Side-chain replacements in a minibinder against a DUF3572 family protein

The target is a DUF3572 family protein from Alphaproteobacteria.

Target sequence: MSIHNSPNLPNPEVIALKALGFLAQDGERFQRFLNLTGIELHAIRGAAADPAFLGGVLDHLLGDQTLLLVFAESEDLAPEQVARARRALPGAIA

Starting binder sequence: MSEEEEEKKELLKAKIKLIKQLIRNAYDLIKDLKEEIEEKEEEIEEGEEEEEEKEEEIEEKKEEIEELREFIRELKELLKEYKKEYAQ

Structure prediction before any mutation:
């Protein structure tokens, strides 16, 4: 468990699931995500049960400042809370 | 309810919301593909060149629609399973 999580950080997996849902709300955002990551559509079915995959979703947002800010605003999160959630999921560079 | 059970319920709630959004997205993609097919069918009806290439594109889009329909069926089954688990 990361010692950098604050007491009020929502569950990192929940944040990442919401991020994937956010991407899925817009066909162009979703297609760009799939294209950039190389993920096949059917693989998304298992994504909800895979914390490493969910960490990758947050990486996509963290690499696109405009997308990150829109997502964070929509979830009433600070952008740094998204970054903290990423660090709490597998594959993060601490 | 324990803290572990509360976290599990919260995670299931998020998974359910995600699956519903994915189903909606897949339906939107099907709608877009159907519109593209109608546009191609109009081009063929107008007698434009390269009719065989356009018919091939239409068949590829129809196959894509069938793949999306199967994906939706799989998501609906997964949604049922998560909703059952959430109700426990």
């Amino acid at each position: 468990m990361s010692i950098h999580n604050s007491p009020n950080l929502p569950n990192p997996e929940v944040i990442a699931l919401k991020a994937l849902g956010f991407l899925a709300q817009d066909g162009e955002r979703f297609q760009r995500f799939l294209n950039l990551t190389g993920i096949e559509l059917h693989a998304i079915r298992g994504a909800a049960a895979d914390p490493a995959f969910l960490g990758g979703v947050l990486d996509h947002l963290l690499g696109d400042q405009t997308l990150l800010l829109v997502f964070a605003e929509s979830e009433d999160l600070a952008p740094e809370q998204v970054a903290r959630a990423r660090r709490a999921l597998p594959g993060a560079i601490a | 309810m324990s803290e572990e059970e509360e976290e599990k319920k919260e995670l299931l709630k998020a998974k359910i919301k995600l699956i519903k959004q994915l189903i909606r997205n897949a339906y939107d993609l099907i709608k877009d593909l159907k519109e593209e097919i109608e546009e191609k069918e109009e081009e063929i009806e107008e007698g434009e060149e390269e009719e065989e290439e356009k018919e091939e594109e239409i068949e590829e889009k129809k196959e894509e629609i069938e793949e999306l329909r199967e994906f939706i069926r799989e998501l609906k089954e997964l949604l049922k399973e998560y909703k059952k688990e959430y109700a426990q």

Every structure and outcome described here is computed, and none is measured.

Trial 1 puts histidine in place of the binder's Lys15, tyrosine in place of Phe71 and arginine in place of Leu75. It ranks lower than the starting design, which remains the baseline. His15 keeps Lys15's contact with target Leu17 but loses Ala48, while Tyr71 lies against target Leu41 and His42 as before. Arg75 hydrogen-bonds to the backbone of target His42 but brings a positive charge beside target Arg45, which leucine only grazed. Repulsion may contribute, though the replacements cannot be judged separately.

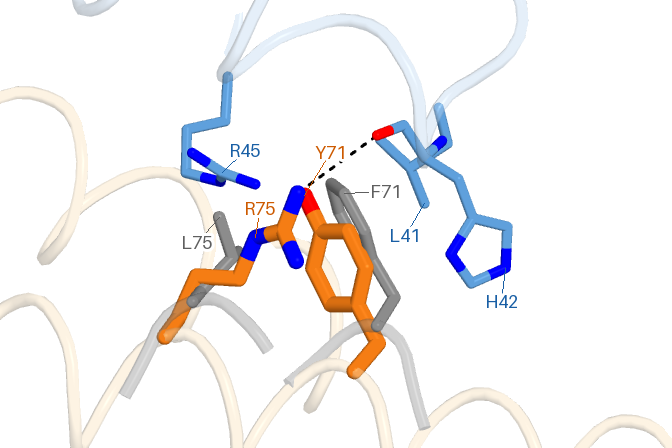
Tyrosine in place of Phe71 and arginine in place of Leu75, with old side chains gray, new ones orange and target Leu41, His42 and Arg45 blue. These views use one predicted model apiece and draw its polar contacts as dashes; a bond that most other predictions lack is treated as absent in the text.

Trial 2, methionine in place of Glu64 on the binder's second helix, comes out far behind in the prediction. The variant cannot be placed reliably on the target. Glu64 has no lasting target contact, so the contacts do not explain the loss.

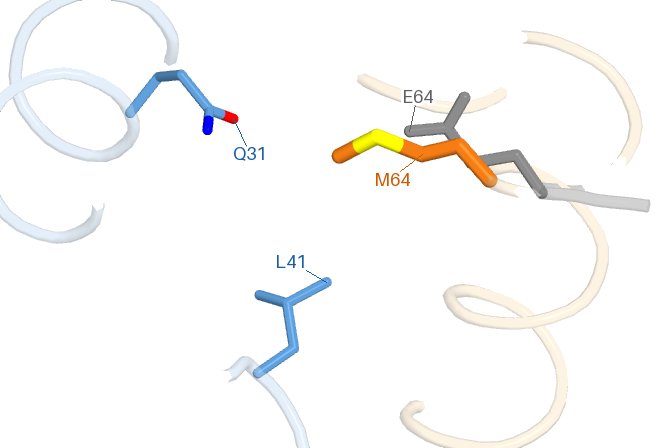
Methionine in place of Glu64, with target Gln31 and Leu41.

Trial 3 has leucine in place of Glu10 and phenylalanine in place of Tyr82, and ranks far lower. The original residues only brush target Val14 and Ala48, respectively, which hardly explains why the variant's position becomes uncertain.

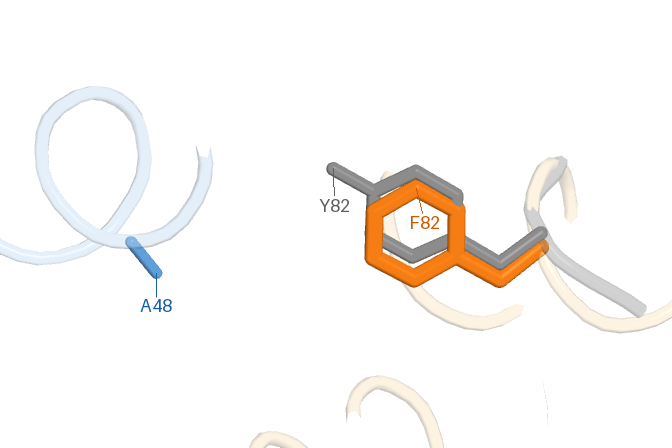
Phenylalanine in place of Tyr82, with target Ala48.

Trial 4 combines glutamine in place of Lys15, leucine in place of Glu74 and alanine in place of Tyr82. It is predicted to diminish binding greatly, and no dependable complex emerges. In the baseline, Lys15 rests on target Leu17 and Ala48, and Glu74 forms a salt bridge with target Arg45. Leucine cannot pair with a charge, which is one possible cause.

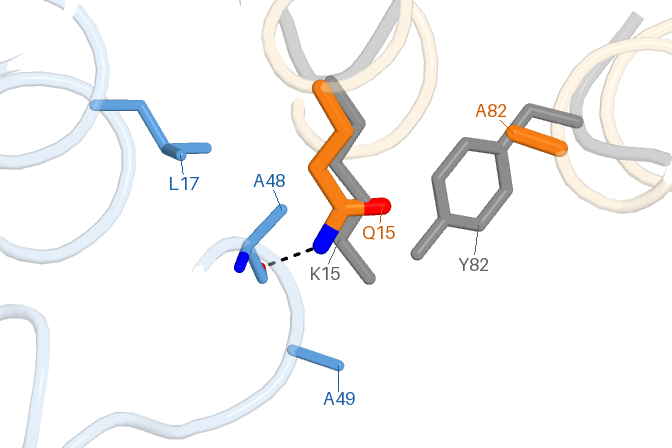
Glutamine in place of Lys15 and alanine in place of Tyr82, with target Leu17, Ala48 and Ala49.

Trial 5, isoleucine in place of Glu10 on the first helix, ranks about level with the baseline and is not kept. Isoleucine settles against target Val14, which glutamate only skimmed, and binder Leu11 joins it there. Binder Asn25 stops packing against target Ala24, perhaps offsetting the added hydrophobic contact.

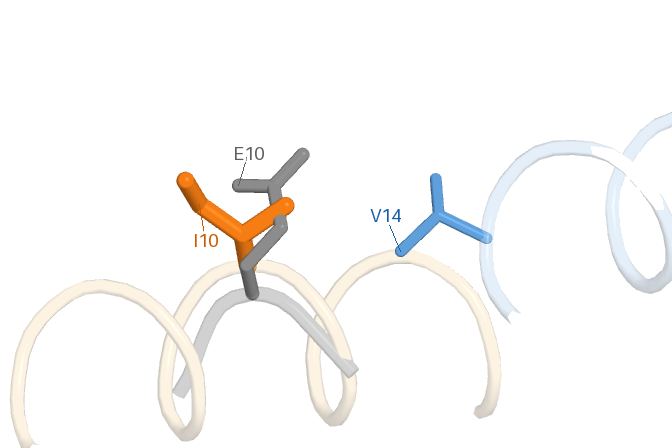
Isoleucine in place of Glu10, with target Val14.

With arginine in place of Leu22 and threonine in place of Phe71, trial 6 falls far behind in the prediction and yields no trustworthy arrangement. Leu22 had nestled against target Phe30 and Ile44, and Phe71 against target Leu41 and His42. Burying a charge among hydrophobic side chains is probably costly, and threonine may leave part of the neighboring surface uncovered.

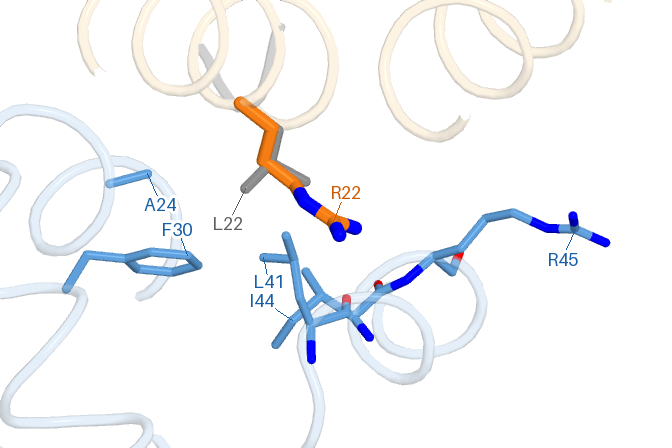
Arginine in place of Leu22, overlaid on the earlier design's pose, with target Phe30, Leu41 and Ile44.

Trial 7 introduces serine in place of Leu11, leucine in place of Gln21 and histidine in place of Asn25. The ranking is essentially unchanged, and the baseline stands. Leu21 extends its position's contact from target Gly21 to Ala24 and Gln25. His25 trades a backbone hydrogen bond at target Ala24 for contact with Phe30 and Leu41, and binder Glu10 gains a salt bridge to target Lys18. However, binder Ser11, Ala14 and Lys15 lose hold of target Glu13, Val14 and Ala48, respectively, so gains and losses may cancel.

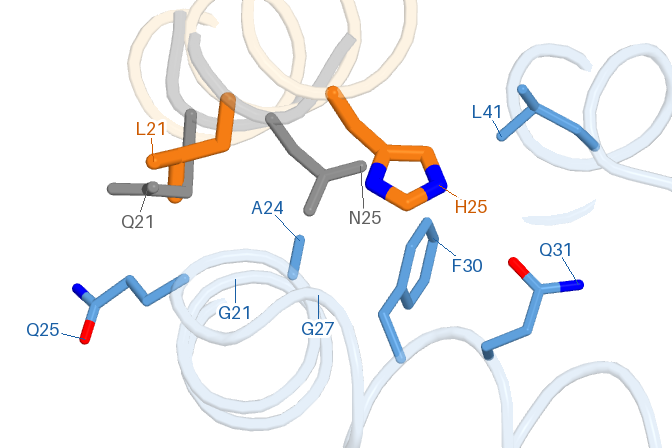
Histidine in place of Asn25 and leucine in place of Gln21, with target Gly21, Ala24, Gln25, Phe30 and Leu41.

Trial 8 uses tyrosine in place of Leu22 and glutamate in place of Leu78. It ranks far lower, with its docking unresolved. Tyrosine may be too bulky for leucine's spot against target Phe30 and Ile44. Glutamate could in principle pair with target Arg45, which Leu78 touches, but the combined result shows no such benefit.

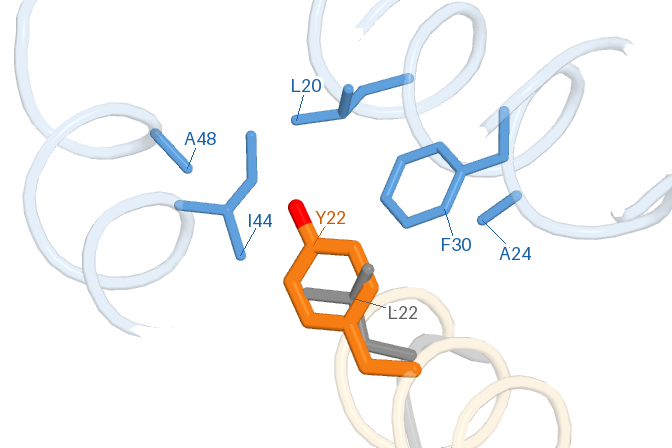
Tyrosine in place of Leu22, with target Leu20, Phe30 and Ile44.

Trial 9, methionine in place of Leu78 on the second helix, is predicted to boost binding and becomes the baseline. Both side chains lie against target Arg45, and binder Asn25 loses its packing with target Ala24, so the contacts offer no clear reason. Flexible, unbranched methionine may fit better along the arginine's hydrocarbon stem.

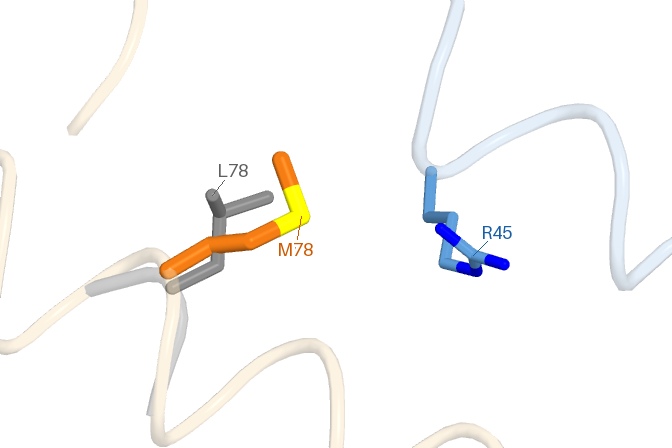
Methionine in place of Leu78, with target Arg45.

Trial 10 adds glycine in place of Ala14, methionine in place of Glu43 and glutamate in place of Phe71, and ranks far below the new baseline. Ala14 sat against target Val14 and Leu17, whereas glycine scarcely reaches Leu17 and may also loosen the helix. Glu71 gains a salt bridge with target Arg45 but gives up Leu41, and binder Lys15 leaves target Ala48. Position 43 makes no regular contact either way.

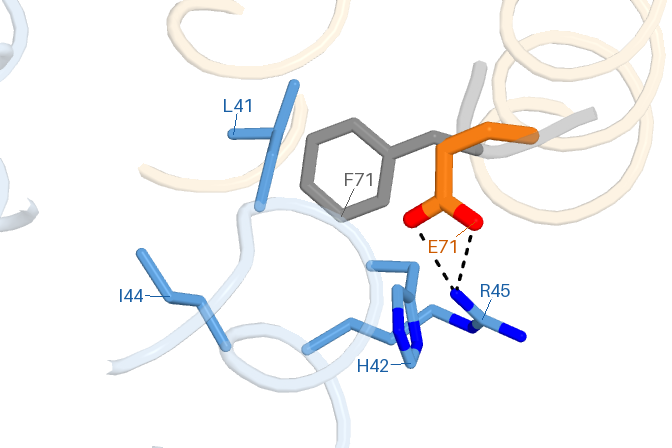
Glutamate in place of Phe71, with target Leu41, His42, Ile44 and Arg45.

In trial 11, phenylalanine in place of Ala26 on the first helix comes out far behind in the prediction. Alanine had no consistent contact, while the ring reaches target Phe30 and the binder shifts. Binder Leu18 and Asn25 gain target Leu17 and Gln25, but binder Glu10, Ala14 and Lys15 lose target Val14, Leu17 and Ala48, respectively. In this setting, the ring seems to fit only at the expense of contacts farther along the helix.

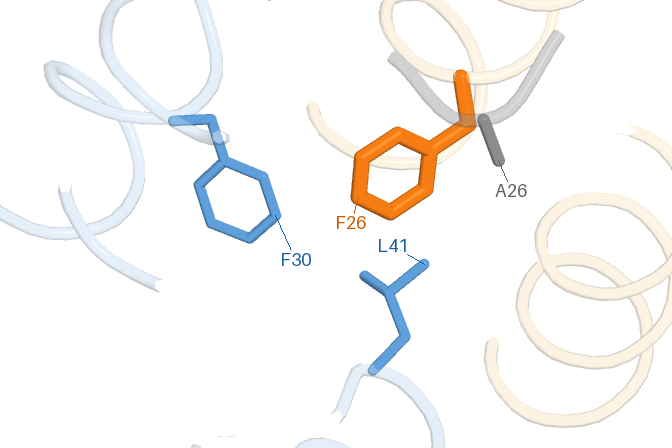
Phenylalanine in place of Ala26, with target Phe30 and Leu41.

Trial 12 pairs glutamine in place of Lys15 with aspartate in place of Leu18. Predicted binding diminishes sharply, and no convincing complex forms. Leu18 had rested on target Leu20, a hydrophobic partner probably ill suited to a short, charged side chain. Removing Lys15 from target Leu17 and Ala48 may also matter.

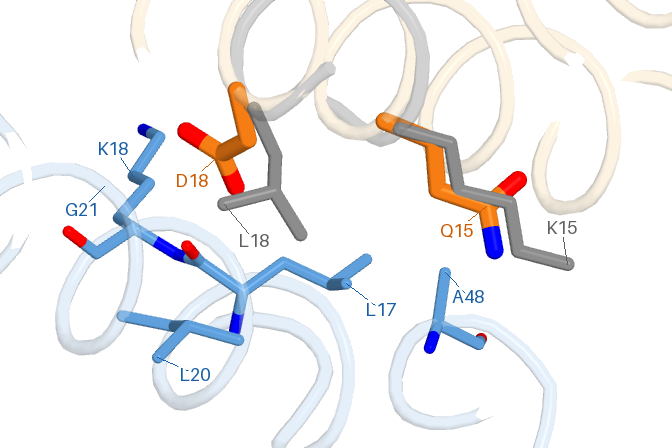
Aspartate in place of Leu18 and glutamine in place of Lys15, overlaid on the earlier design's pose, with target Leu17, Lys18, Leu20 and Ala48.

Trial 13 brings together phenylalanine in place of Ala26, aspartate in place of Glu67 and glutamate in place of Phe71. It ranks higher, and all three join the baseline. Phe26 covers target Phe30 and Leu41. Glu71 leaves target Leu41, keeps His42 and forms a salt bridge with Arg45, while binder Glu74 loses its own. Position 67 stays out of steady contact. Phe26 and Glu71 each appeared in a much poorer variant, so they may depend on each other, with the loss of one ring making room for the other. A role for Asp67 cannot be excluded.

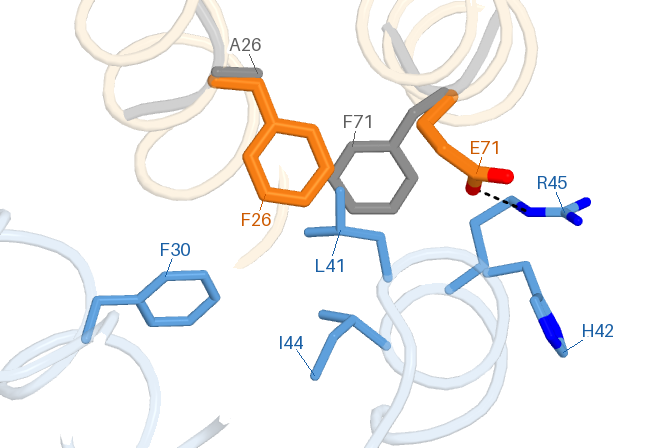
Glutamate in place of Phe71 and phenylalanine in place of Ala26, with target Phe30, Leu41, His42 and Arg45.

Trial 14, with glutamate in place of Leu18 and methionine in place of Glu43, comes out ahead in the prediction, and both are carried forward. The binder shifts, and its position 18 leaves target Leu20 to lie along Leu17 and Lys18, forming a salt bridge with the lysine. Binder Lys15 now pairs with target Glu13, and binder Leu11 meets target Asn11, while binder Ala14, Lys15 and Leu22 lose target Leu17, Ala48 and Phe30, respectively. Glutamate's extra length may allow a pairing that aspartate could not make in trial 12, although the backgrounds differ. Met43 has no stable contact, but its effect is not isolated.

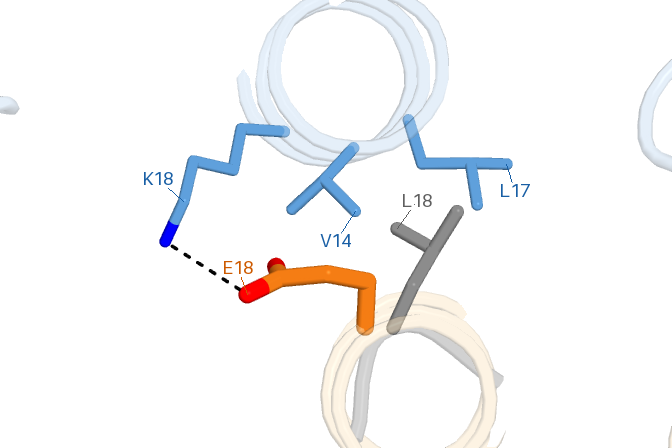
Glutamate in place of Leu18, with the old binder overlaid on the new pose and target Val14, Leu17 and Lys18 drawn.

Trial 15 has isoleucine in place of Leu29, methionine in place of Leu75 and glutamine in place of Tyr82, and ranks lower. Position 29 moves from target Asp26 to Ala24, Gly27 and Phe30, while position 82 remains marginal. Met75 stays against target Arg45 and binder Glu71 gains packing and a salt bridge there, but binder Met78 and Glu81 lose their hold on that arginine. This rearrangement may cost more than it adds.

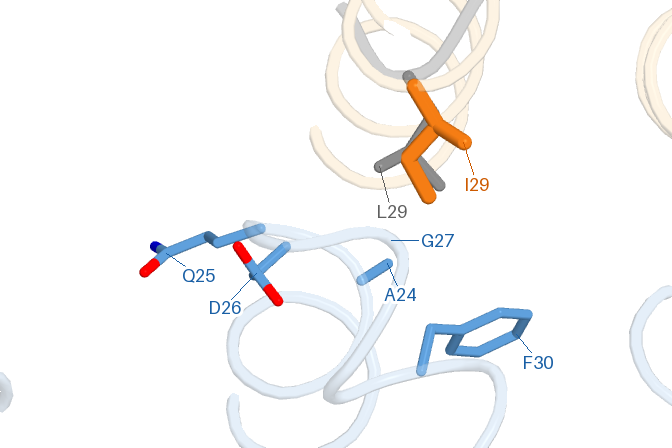
Isoleucine in place of Leu29, with target Ala24, Asp26, Gly27 and Phe30.

Trial 16, arginine in place of Lys8 on the first helix, leaves the ranking about the same and is not adopted. The charge is conserved, and neither side chain engages the target consistently.

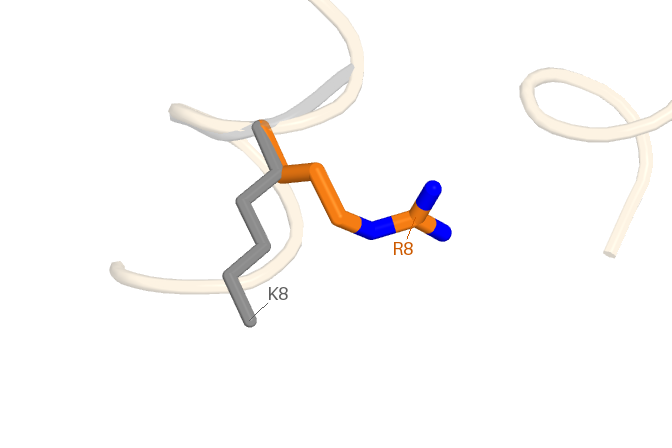
Arginine in place of Lys8, with no target residue near enough to draw.

The best design comes from trial 14 and differs from the start by Glu18, Phe26, Met43, Asp67, Glu71 and Met78. It ranks far higher than the start, and its interface is predicted with confidence.

Final binder sequence: MSEEEEEKKELLKAKIKEIKQLIRNFYDLIKDLKEEIEEKEEMIEEGEEEEEEKEEEIEEKKEEIEDLREEIRELKEMLKEYKKEYAQ

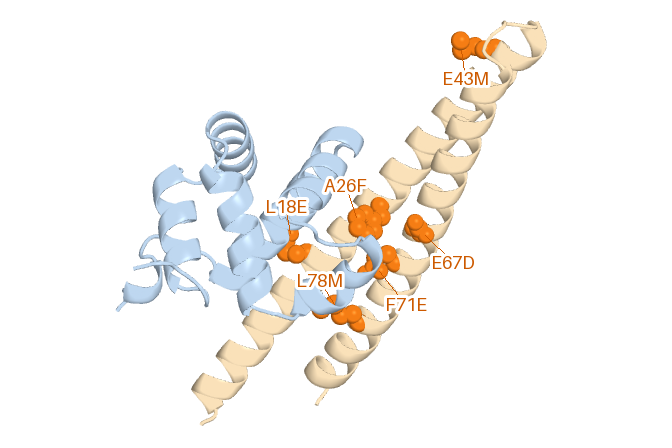
The final complex, with the target pale blue, the binder pale orange and side chains that differ from the start as orange spheres.

On the binder's first helix, the predictions favor hydrophobic packing beside complementary charges. Ala14 meets target Val14, Leu22 meets target Leu20, and aromatic Phe26 covers target Ala24, Phe30 and Leu41. The long, charged Lys15 and Glu18 pair with target Glu13 and Lys18, and Asn25 hydrogen-bonds to the backbone of target Gly21. On the second helix, they favor Leu68 against target Leu41, with target Arg45 surrounded by acidic Glu71, Glu74 and Glu81 and nonpolar Leu75 and Met78. Only Met78 shows a predicted gain as a lone replacement.

The predictions disfavor phenylalanine at 26 while Phe71 remains. Less certainly, because each came with other replacements, they argue against arginine or tyrosine at 22, glycine at 14, glutamine or histidine at 15, aspartate at 18, and a positive charge at 75 beside target Arg45.